Q: The target is a CENP-V/GFA domain-containing protein, or one domain of it: MSKTYSGSCHCGLIKFEVLADIDHLRECNCSICIRRGALNFRVPAENLTVLTPLENAVLYQWGSETAEDYFCPKCGILPFRKPSQLTKAEIEAGKIPFTGWAVNARCLSGLNISQIPIVKIDGASL

The starting design is a 66-residue minibinder: GMSPRELRRDIRRLFRQLSPPHKRHIRMKRRGLRRKFGGGSPEDERKFLQSMRHQIRRILEYVAQN

Modelled complex:
Amino acid sequence: MSKTYSGSCHCGLIKFEVLADIDHLRECNCSICIRRGALNFRVPAENLTVLTPLENAVLYQWGSETAEDYFCPKCGILPFRKPSQLTKAEIEAGKIPFTGWAVNARCLSGLNISQIPIVKIDGASL
Amino acid sequence: GMSPRELRRDIRRLFRQLSPPHKRHIRMKRRGLRRKFGGGSPEDERKFLQSMRHQIRRILEYVAQN
Repeated sequence: MSKTYSGSCHCGLIKFEVLADIDHLRECNCSICIRRGALNFRVPAENLTVLTPLENAVLYQWGSETAEDYFCPKCGILPFRKPSQLTKAEIEAGKIPFTGWAVNARCLSGLNISQIPIVKIDGASL
Repeated sequence: GMSPRELRRDIRRLFRQLSPPHKRHIRMKRRGLRRKFGGGSPEDERKFLQSMRHQIRRILEYVAQN
């Protein structure tokens, strides 16, 4: 069942709400994800409402610059990201892009993470 | 409740009150809501409009309190 969760970075400069049915968390081992220590879940774009101006977060991009990582410049927490977008070749091959958000479950209030299955994602081999 | 015409009018009024960053954020959400509710049936249109109005109001309420 979908619920609305409140979330924030540590210092409160970034505050948001998200509608989600959180039935699993994703733990990716790629270089940025392992350093962030995030446990992410995915939601459609319309399910995340950023209550503070989105520009309060600093945008970090690297490589192809299709992923968008948002972090708090004051406390360093990365509460959500937009995963890498598909290349033209992938779109032409018929892959369906994910256009929503990956949200760090550790930033939500009232969520018992210990009861949620974690799926390990091998992002380092991509 | 509000008619679809009244909802659209209220949404336009509320949207004008948003800061530029929040306008961009709401435009992105609108595209997702249009896909979700399709826009074809009267029930889908009502859900779309109610969701849009609710989300804009939530942002404005937060800004007014902070």

Where do they meet?

A: The binder's second and third helices lie against the target stretch from Glu46 to Glu55, which includes a strand with backbone groups open to hydrogen bonding, and also reach target Lys15, Glu17 and Trp101. All structures and binding changes here are computed predictions, not laboratory measurements.

Q: Call the best design at any point the parent sequence. The first round is Gly32Glu/Phe37Lys. Gly32, in helix 2, grazes target Glu46, and Phe37, in the following loop, has no stable contact. Would these edits leave the binder binding any differently?

A: Yes, more strongly in the prediction, and both carry forward. The binder shifts, its Glu32 forms a salt bridge with target Lys82, and Lys37 brushes target Glu46. Binder His25 and Lys29 lose backbone hydrogen bonds to target Val50 and Glu46 but reach Leu54 and Ala45, respectively. The new charge pair may help, though neither edit is tested alone.

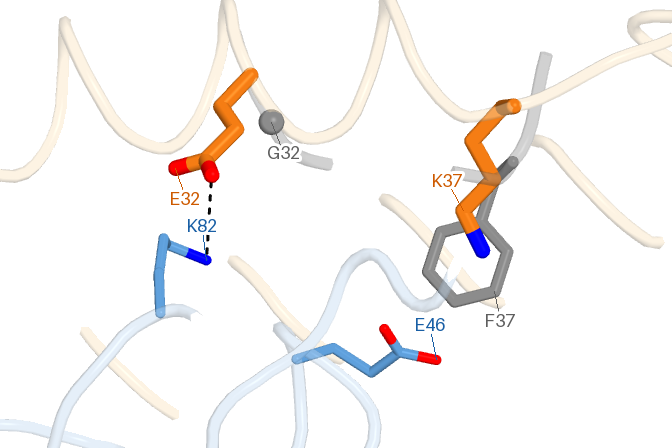
Gly32Glu/Phe37Lys near target Glu46 and Lys82, with old side chains gray, new ones orange and target residues blue. In every panel, a dashed line is a polar contact in that particular model; the text goes by what most predictions agree on, which may be fewer bonds.

Q: Ile59Tyr changes a helix 3 residue that lightly touches target Val50 and Leu51. Where does this variant stand relative to the parent sequence?

A: Far behind it in predicted binding. The binder cannot be placed reliably, so its new contacts are unknown. Tyrosine may be too bulky for the space beside the target strand.

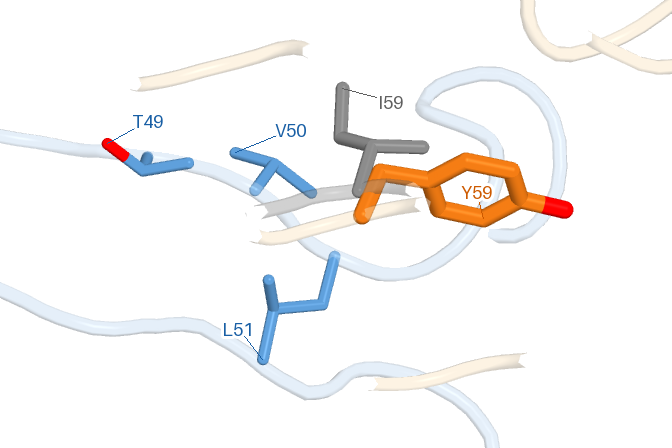
Ile59Tyr beside target Thr49, Val50 and Leu51.

Q: In helix 2, Lys29 hydrogen-bonds to the backbone of target Ala45 and Leu48, while Lys36 just reaches target Thr99. Would Lys29Ile/Lys36Arg be preferred over the parent sequence?

A: No, the parent sequence is predicted to bind better. Ile29 rests against target Glu46 and Arg36 forms a salt bridge with it, but binder Glu32 loses its bridge to target Lys82. An isoleucine side chain cannot donate lysine's hydrogen bonds, which plausibly contributes to the loss.

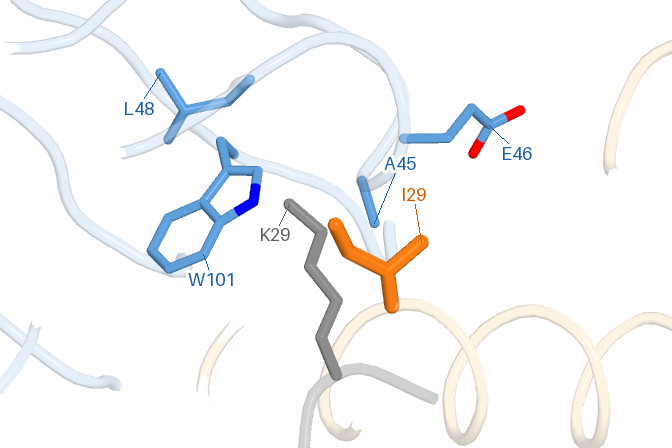
Lys29Ile among target Ala45, Glu46, Leu48 and Trp101.

Q: Leu33, in helix 2, sits against target Ala45 and Glu46, and His54, in helix 3, skims target Thr49. Does Leu33Arg/His54Tyr bring about stronger binding?

A: No, modelled binding weakens sharply. Arg33 finds no lasting partner, and Tyr54 only grazes target Glu17. Binder Lys29 also trades its backbone bond with target Ala45 for one with Glu46. Losing leucine's nonpolar packing may be the cost, but either edit could be responsible.

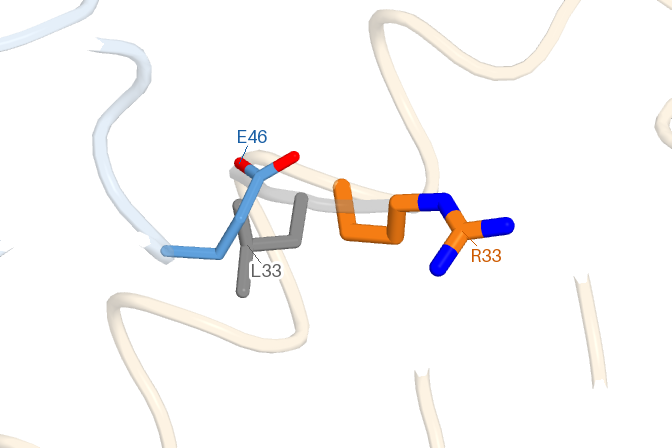
Leu33Arg beside target Glu46.

Q: His25, in helix 2, lies against target Val50 and Leu54. If the binder carried His25Tyr, would its binding get stronger?

A: Yes, it is predicted to get much stronger, and Tyr25 joins the parent sequence. It keeps both contacts and adds a hydrogen bond to the backbone of target Val50. Binder Glu32 gains packing and a hydrogen bond with target Trp101, while binder Pro21 leaves target Glu55. The larger ring probably suits this nonpolar patch while still offering a polar group to the backbone.

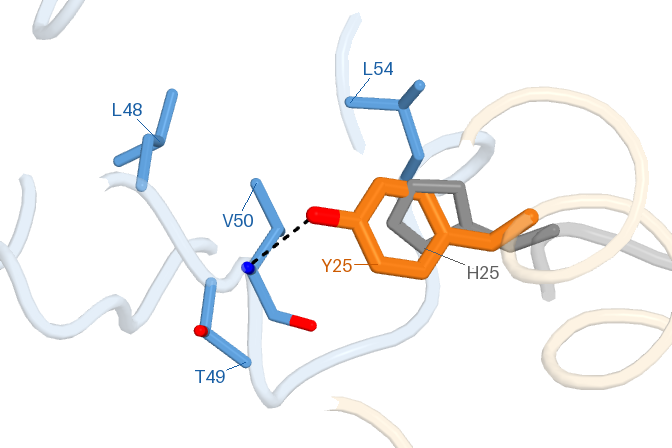
His25Tyr with target Leu48, Thr49, Val50 and Leu54.

Q: Binder Lys36 now has no consistent contact with the target. Would Lys36Arg alone make binding any different?

A: No, essentially no different in the prediction, so lysine stays. Arg36 forms a salt bridge with target Glu46, perhaps too exposed to water to add much. This points to Lys29Ile as the trouble in the earlier pair, although the parent sequence has since changed.

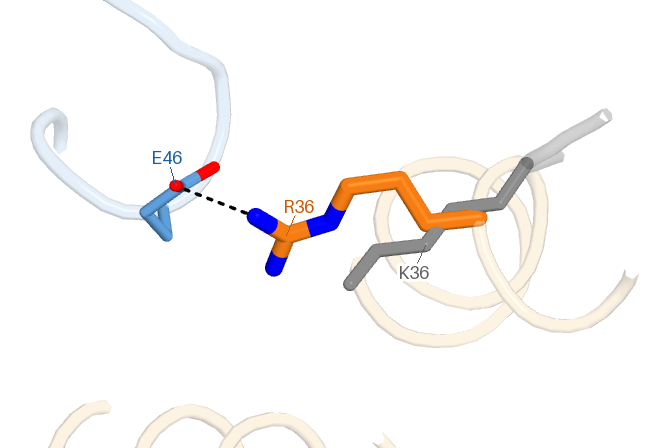
Lys36Arg beside target Glu46.

Q: In helix 3, Ile59 brushes target Thr49, Val50 and Leu51, and Tyr62 lies across target Lys15, Leu51 and Thr52. Where does Ile59Val/Tyr62Arg stand against the parent sequence?

A: Far behind, by prediction, with no dependable model of the complex. Shortening one nonpolar side chain and replacing a ring with a positive charge near target Lys15 could undermine this helix's packing. The two effects cannot be separated.

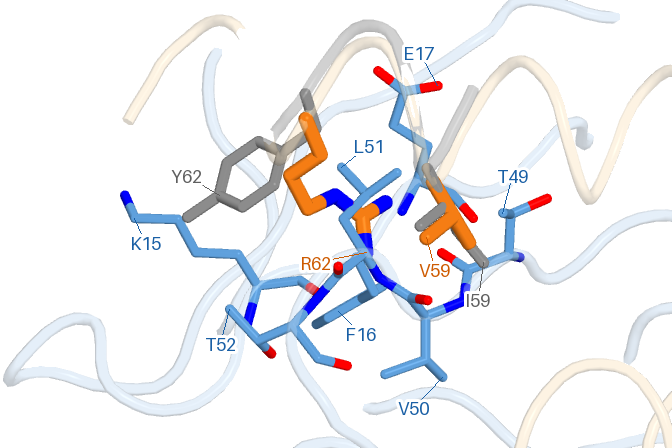
Ile59Val/Tyr62Arg facing target Lys15 to Glu17 and Thr49 to Thr52.

Q: Binder Glu32 nestles against target Ala45, Lys82 and Trp101, with its salt bridge and hydrogen bond. Arg58, in helix 3, forms a salt bridge with target Glu17. Would Glu32Gly/Arg58Tyr be preferred?

A: No, the parent sequence is expected to bind far better. The variant's placement is uncertain, but neither new residue can form a salt bridge, and glycine tends to loosen a helix. At least one of the original side chains probably matters a good deal.

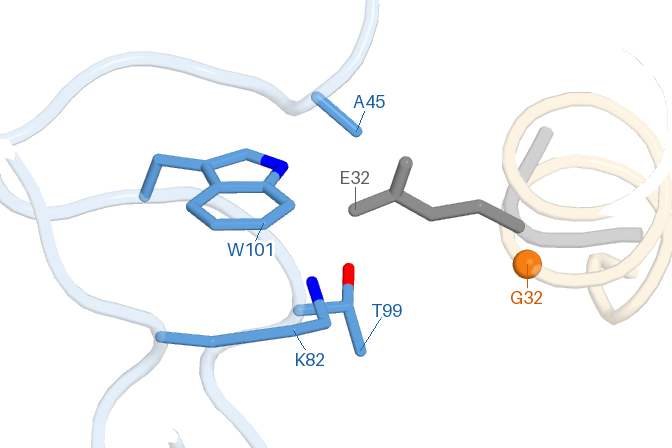
Glu32Gly with target Ala45, Lys82, Thr99 and Trp101.

Q: Ser51, in helix 3, makes only glancing contact with target Glu46. Does Ser51Ala bring about stronger binding?

A: No, computed binding about matches that of the parent sequence, which is kept. Alanine touches target Glu46 just as lightly, suggesting that the serine hydroxyl contributes little.

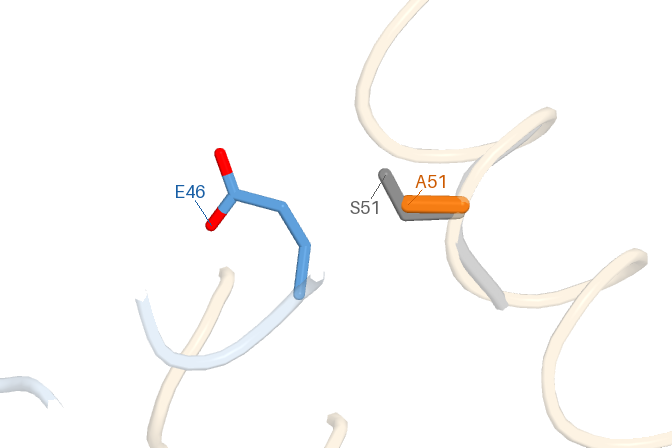
Ser51Ala near target Glu46.

Q: Pro21, early in helix 2, rests on target Pro53, and binder Lys29 still bonds to the backbone of target Ala45 and Leu48. With Pro21Val/Lys29Arg, would binding get stronger?

A: No, it is predicted to weaken greatly instead. Both new residues keep those contacts, although the binder shifts and its Glu32 stops packing against target Trp101. The contacts do not readily explain so large a drop.

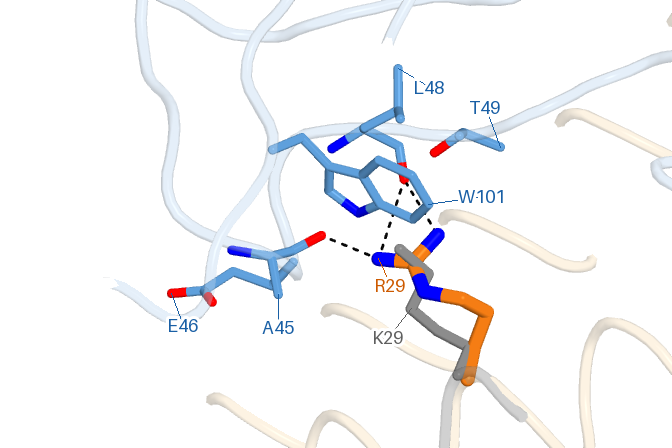
Lys29Arg among target Ala45, Glu46, Leu48, Thr49 and Trp101.

Q: The binder's loop residue Lys37 has no settled contact, and its Ser51 still grazes target Glu46. Would Lys37Trp/Ser51Ala leave it binding any differently?

A: Yes, more strongly as modelled, and both edits enter the parent sequence. Trp37 packs against target Glu46 and Ala51 keeps its faint contact, while binder His22 no longer rests on target Thr52. Since Ser51Ala alone makes little difference, tryptophan likely supplies the gain, perhaps by covering the glutamate's carbon chain with its broad ring.

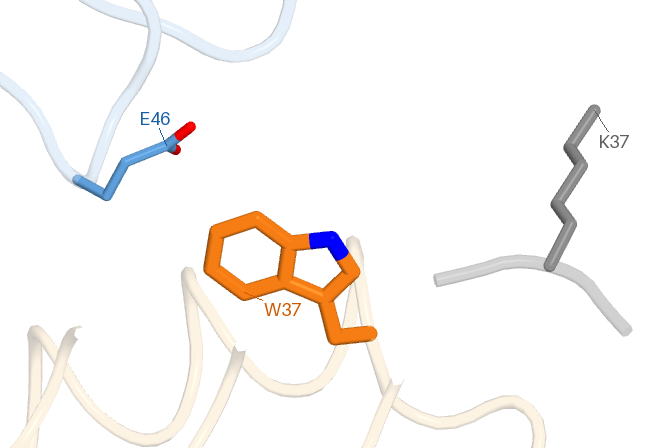
Lys37Trp beside target Glu46.

Q: In this parent sequence, Lys36 lies against target Glu46 and forms a salt bridge with it, and Pro21 still meets target Pro53. Where does Pro21Glu/Lys36Arg stand?

A: About level in predicted binding, so neither edit is kept. Glu21 retains the contact with target Pro53, and Arg36 preserves lysine's interactions while also reaching target Pro44. Each seems an adequate substitute.

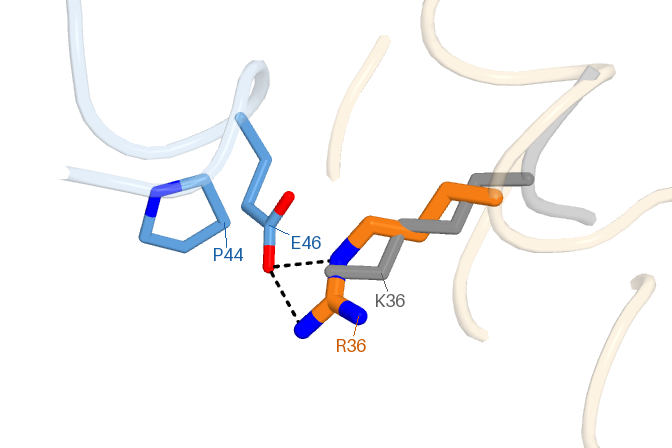
Lys36Arg with target Pro44 and Glu46.

Q: Binder Tyr25 contacts target Val50 and Leu54 and bonds to the Val50 backbone, while binder Lys29 bonds to that of target Ala45 and Leu48. Would Tyr25Glu/Lys29Gln be preferred?

A: No, the prediction strongly favors the parent sequence. Glu25 touches target Leu54 and bonds to its backbone but loses Val50. Gln29 merely skims target Ala45, Leu48 and Trp101, and binder Glu32 loses its hold on Trp101 and its packing against target Lys82. Removing both the ring and the long, charged donor probably loosens helix 2's fit, though each edit's share is unknown.

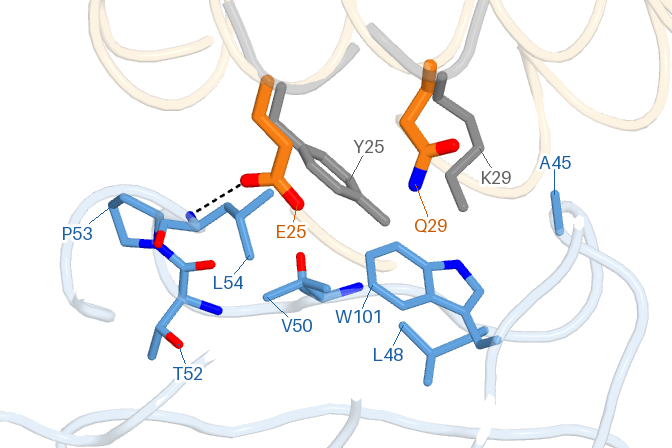
Tyr25Glu/Lys29Gln with target residues including Ala45, Leu48, Val50, Leu54 and Trp101.

Q: Pro21Ile changes only the residue lying on target Pro53. Does it bring about stronger binding?

A: No, predicted binding falls steeply, and no trustworthy arrangement of the complex emerges. Proline itself seems dispensable, given the Glu21 variant. Isoleucine and valine both branch close to the backbone, a shape that may fit poorly at this end of the helix.

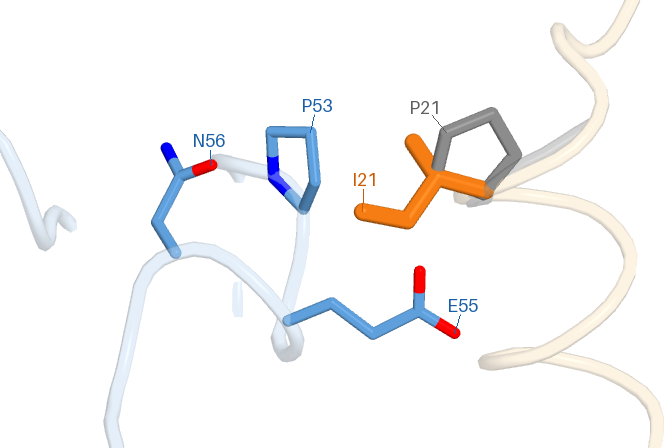
Pro21Ile near target Pro53, Glu55 and Asn56.

Q: Gln55, in helix 3, hydrogen-bonds to the backbone of target Glu46 and Leu48, and both touches and bonds to target Thr49. If the binder carried Gln55Arg, would binding get stronger?

A: No, it is expected to become much weaker, and the binder has no reliable placement. Glutamine's amide both donates and accepts hydrogen bonds. Arginine's longer side chain only donates, so it probably cannot reproduce that network.

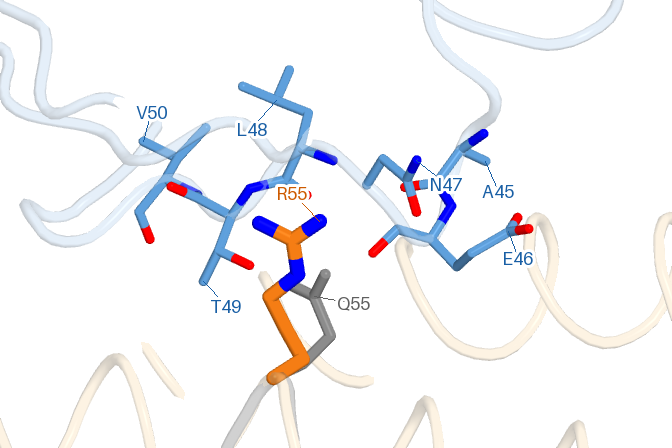
Gln55Arg against target Ala45 to Val50.

Q: Pro21Ile/Arg58Lys alters the binder's contact with target Pro53 and its salt bridge with target Glu17. Would binding be any different?

A: Yes, far weaker in the prediction, with the complex too uncertain to read contacts from. Pro21Ile alone causes a large loss, so this round says little about whether lysine can replace Arg58.

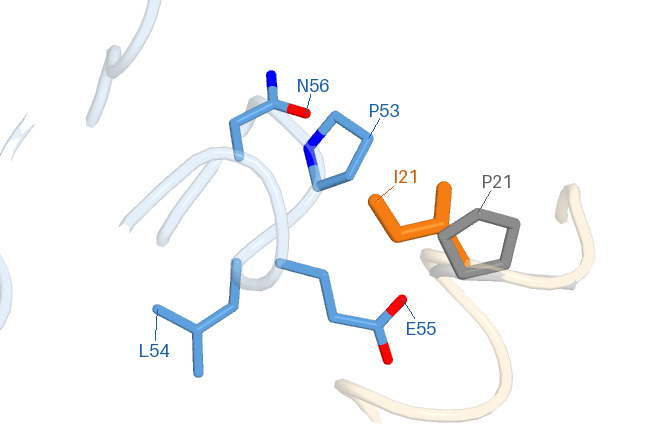
Pro21Ile beside target Pro53, Leu54, Glu55 and Asn56.

Q: Which variant ranks highest overall?

A: The one carrying His25Tyr/Gly32Glu/Phe37Trp/Ser51Ala, predicted to bind far better than the start and with a confidently modelled interface: GMSPRELRRDIRRLFRQLSPPHKRYIRMKRRELRRKWGGGSPEDERKFLQAMRHQIRRILEYVAQN

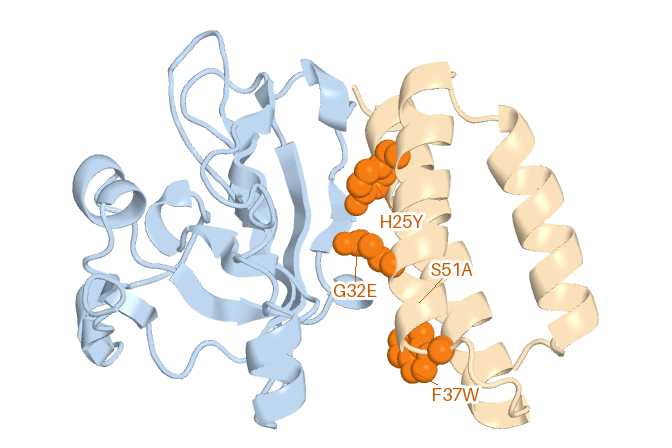
The whole complex, with the target pale blue, the binder pale orange and the His25Tyr/Gly32Glu/Phe37Trp/Ser51Ala side chains as orange spheres.

Q: What does this target want from a binder?

A: The predictions favor side chains that hydrogen-bond to the target backbone from Ala45 to Leu51, flanked by packing and charge pairs. On helix 2, that means tyrosine at 25 over target Val50 and Leu54, lysine at 29 for the backbone, glutamate at 32 for target Lys82 and Trp101, and leucine at 33 against target Ala45 and Glu46, with loop tryptophan at 37 also covering Glu46. On helix 3, they favor glutamine at 55 for the backbone and target Thr49, arginine at 58 for target Glu17, isoleucine at 59, and tyrosine at 62 over target Leu51. Support for positions 29, 32, 33, 58 and 62 comes only from paired edits.

Binder position 36 accepts lysine or arginine, and 51 serine or alanine. The predictions argue against isoleucine, and possibly valine, at 21, arginine at 55 and tyrosine at 59, and against assuming that every added salt bridge strengthens binding.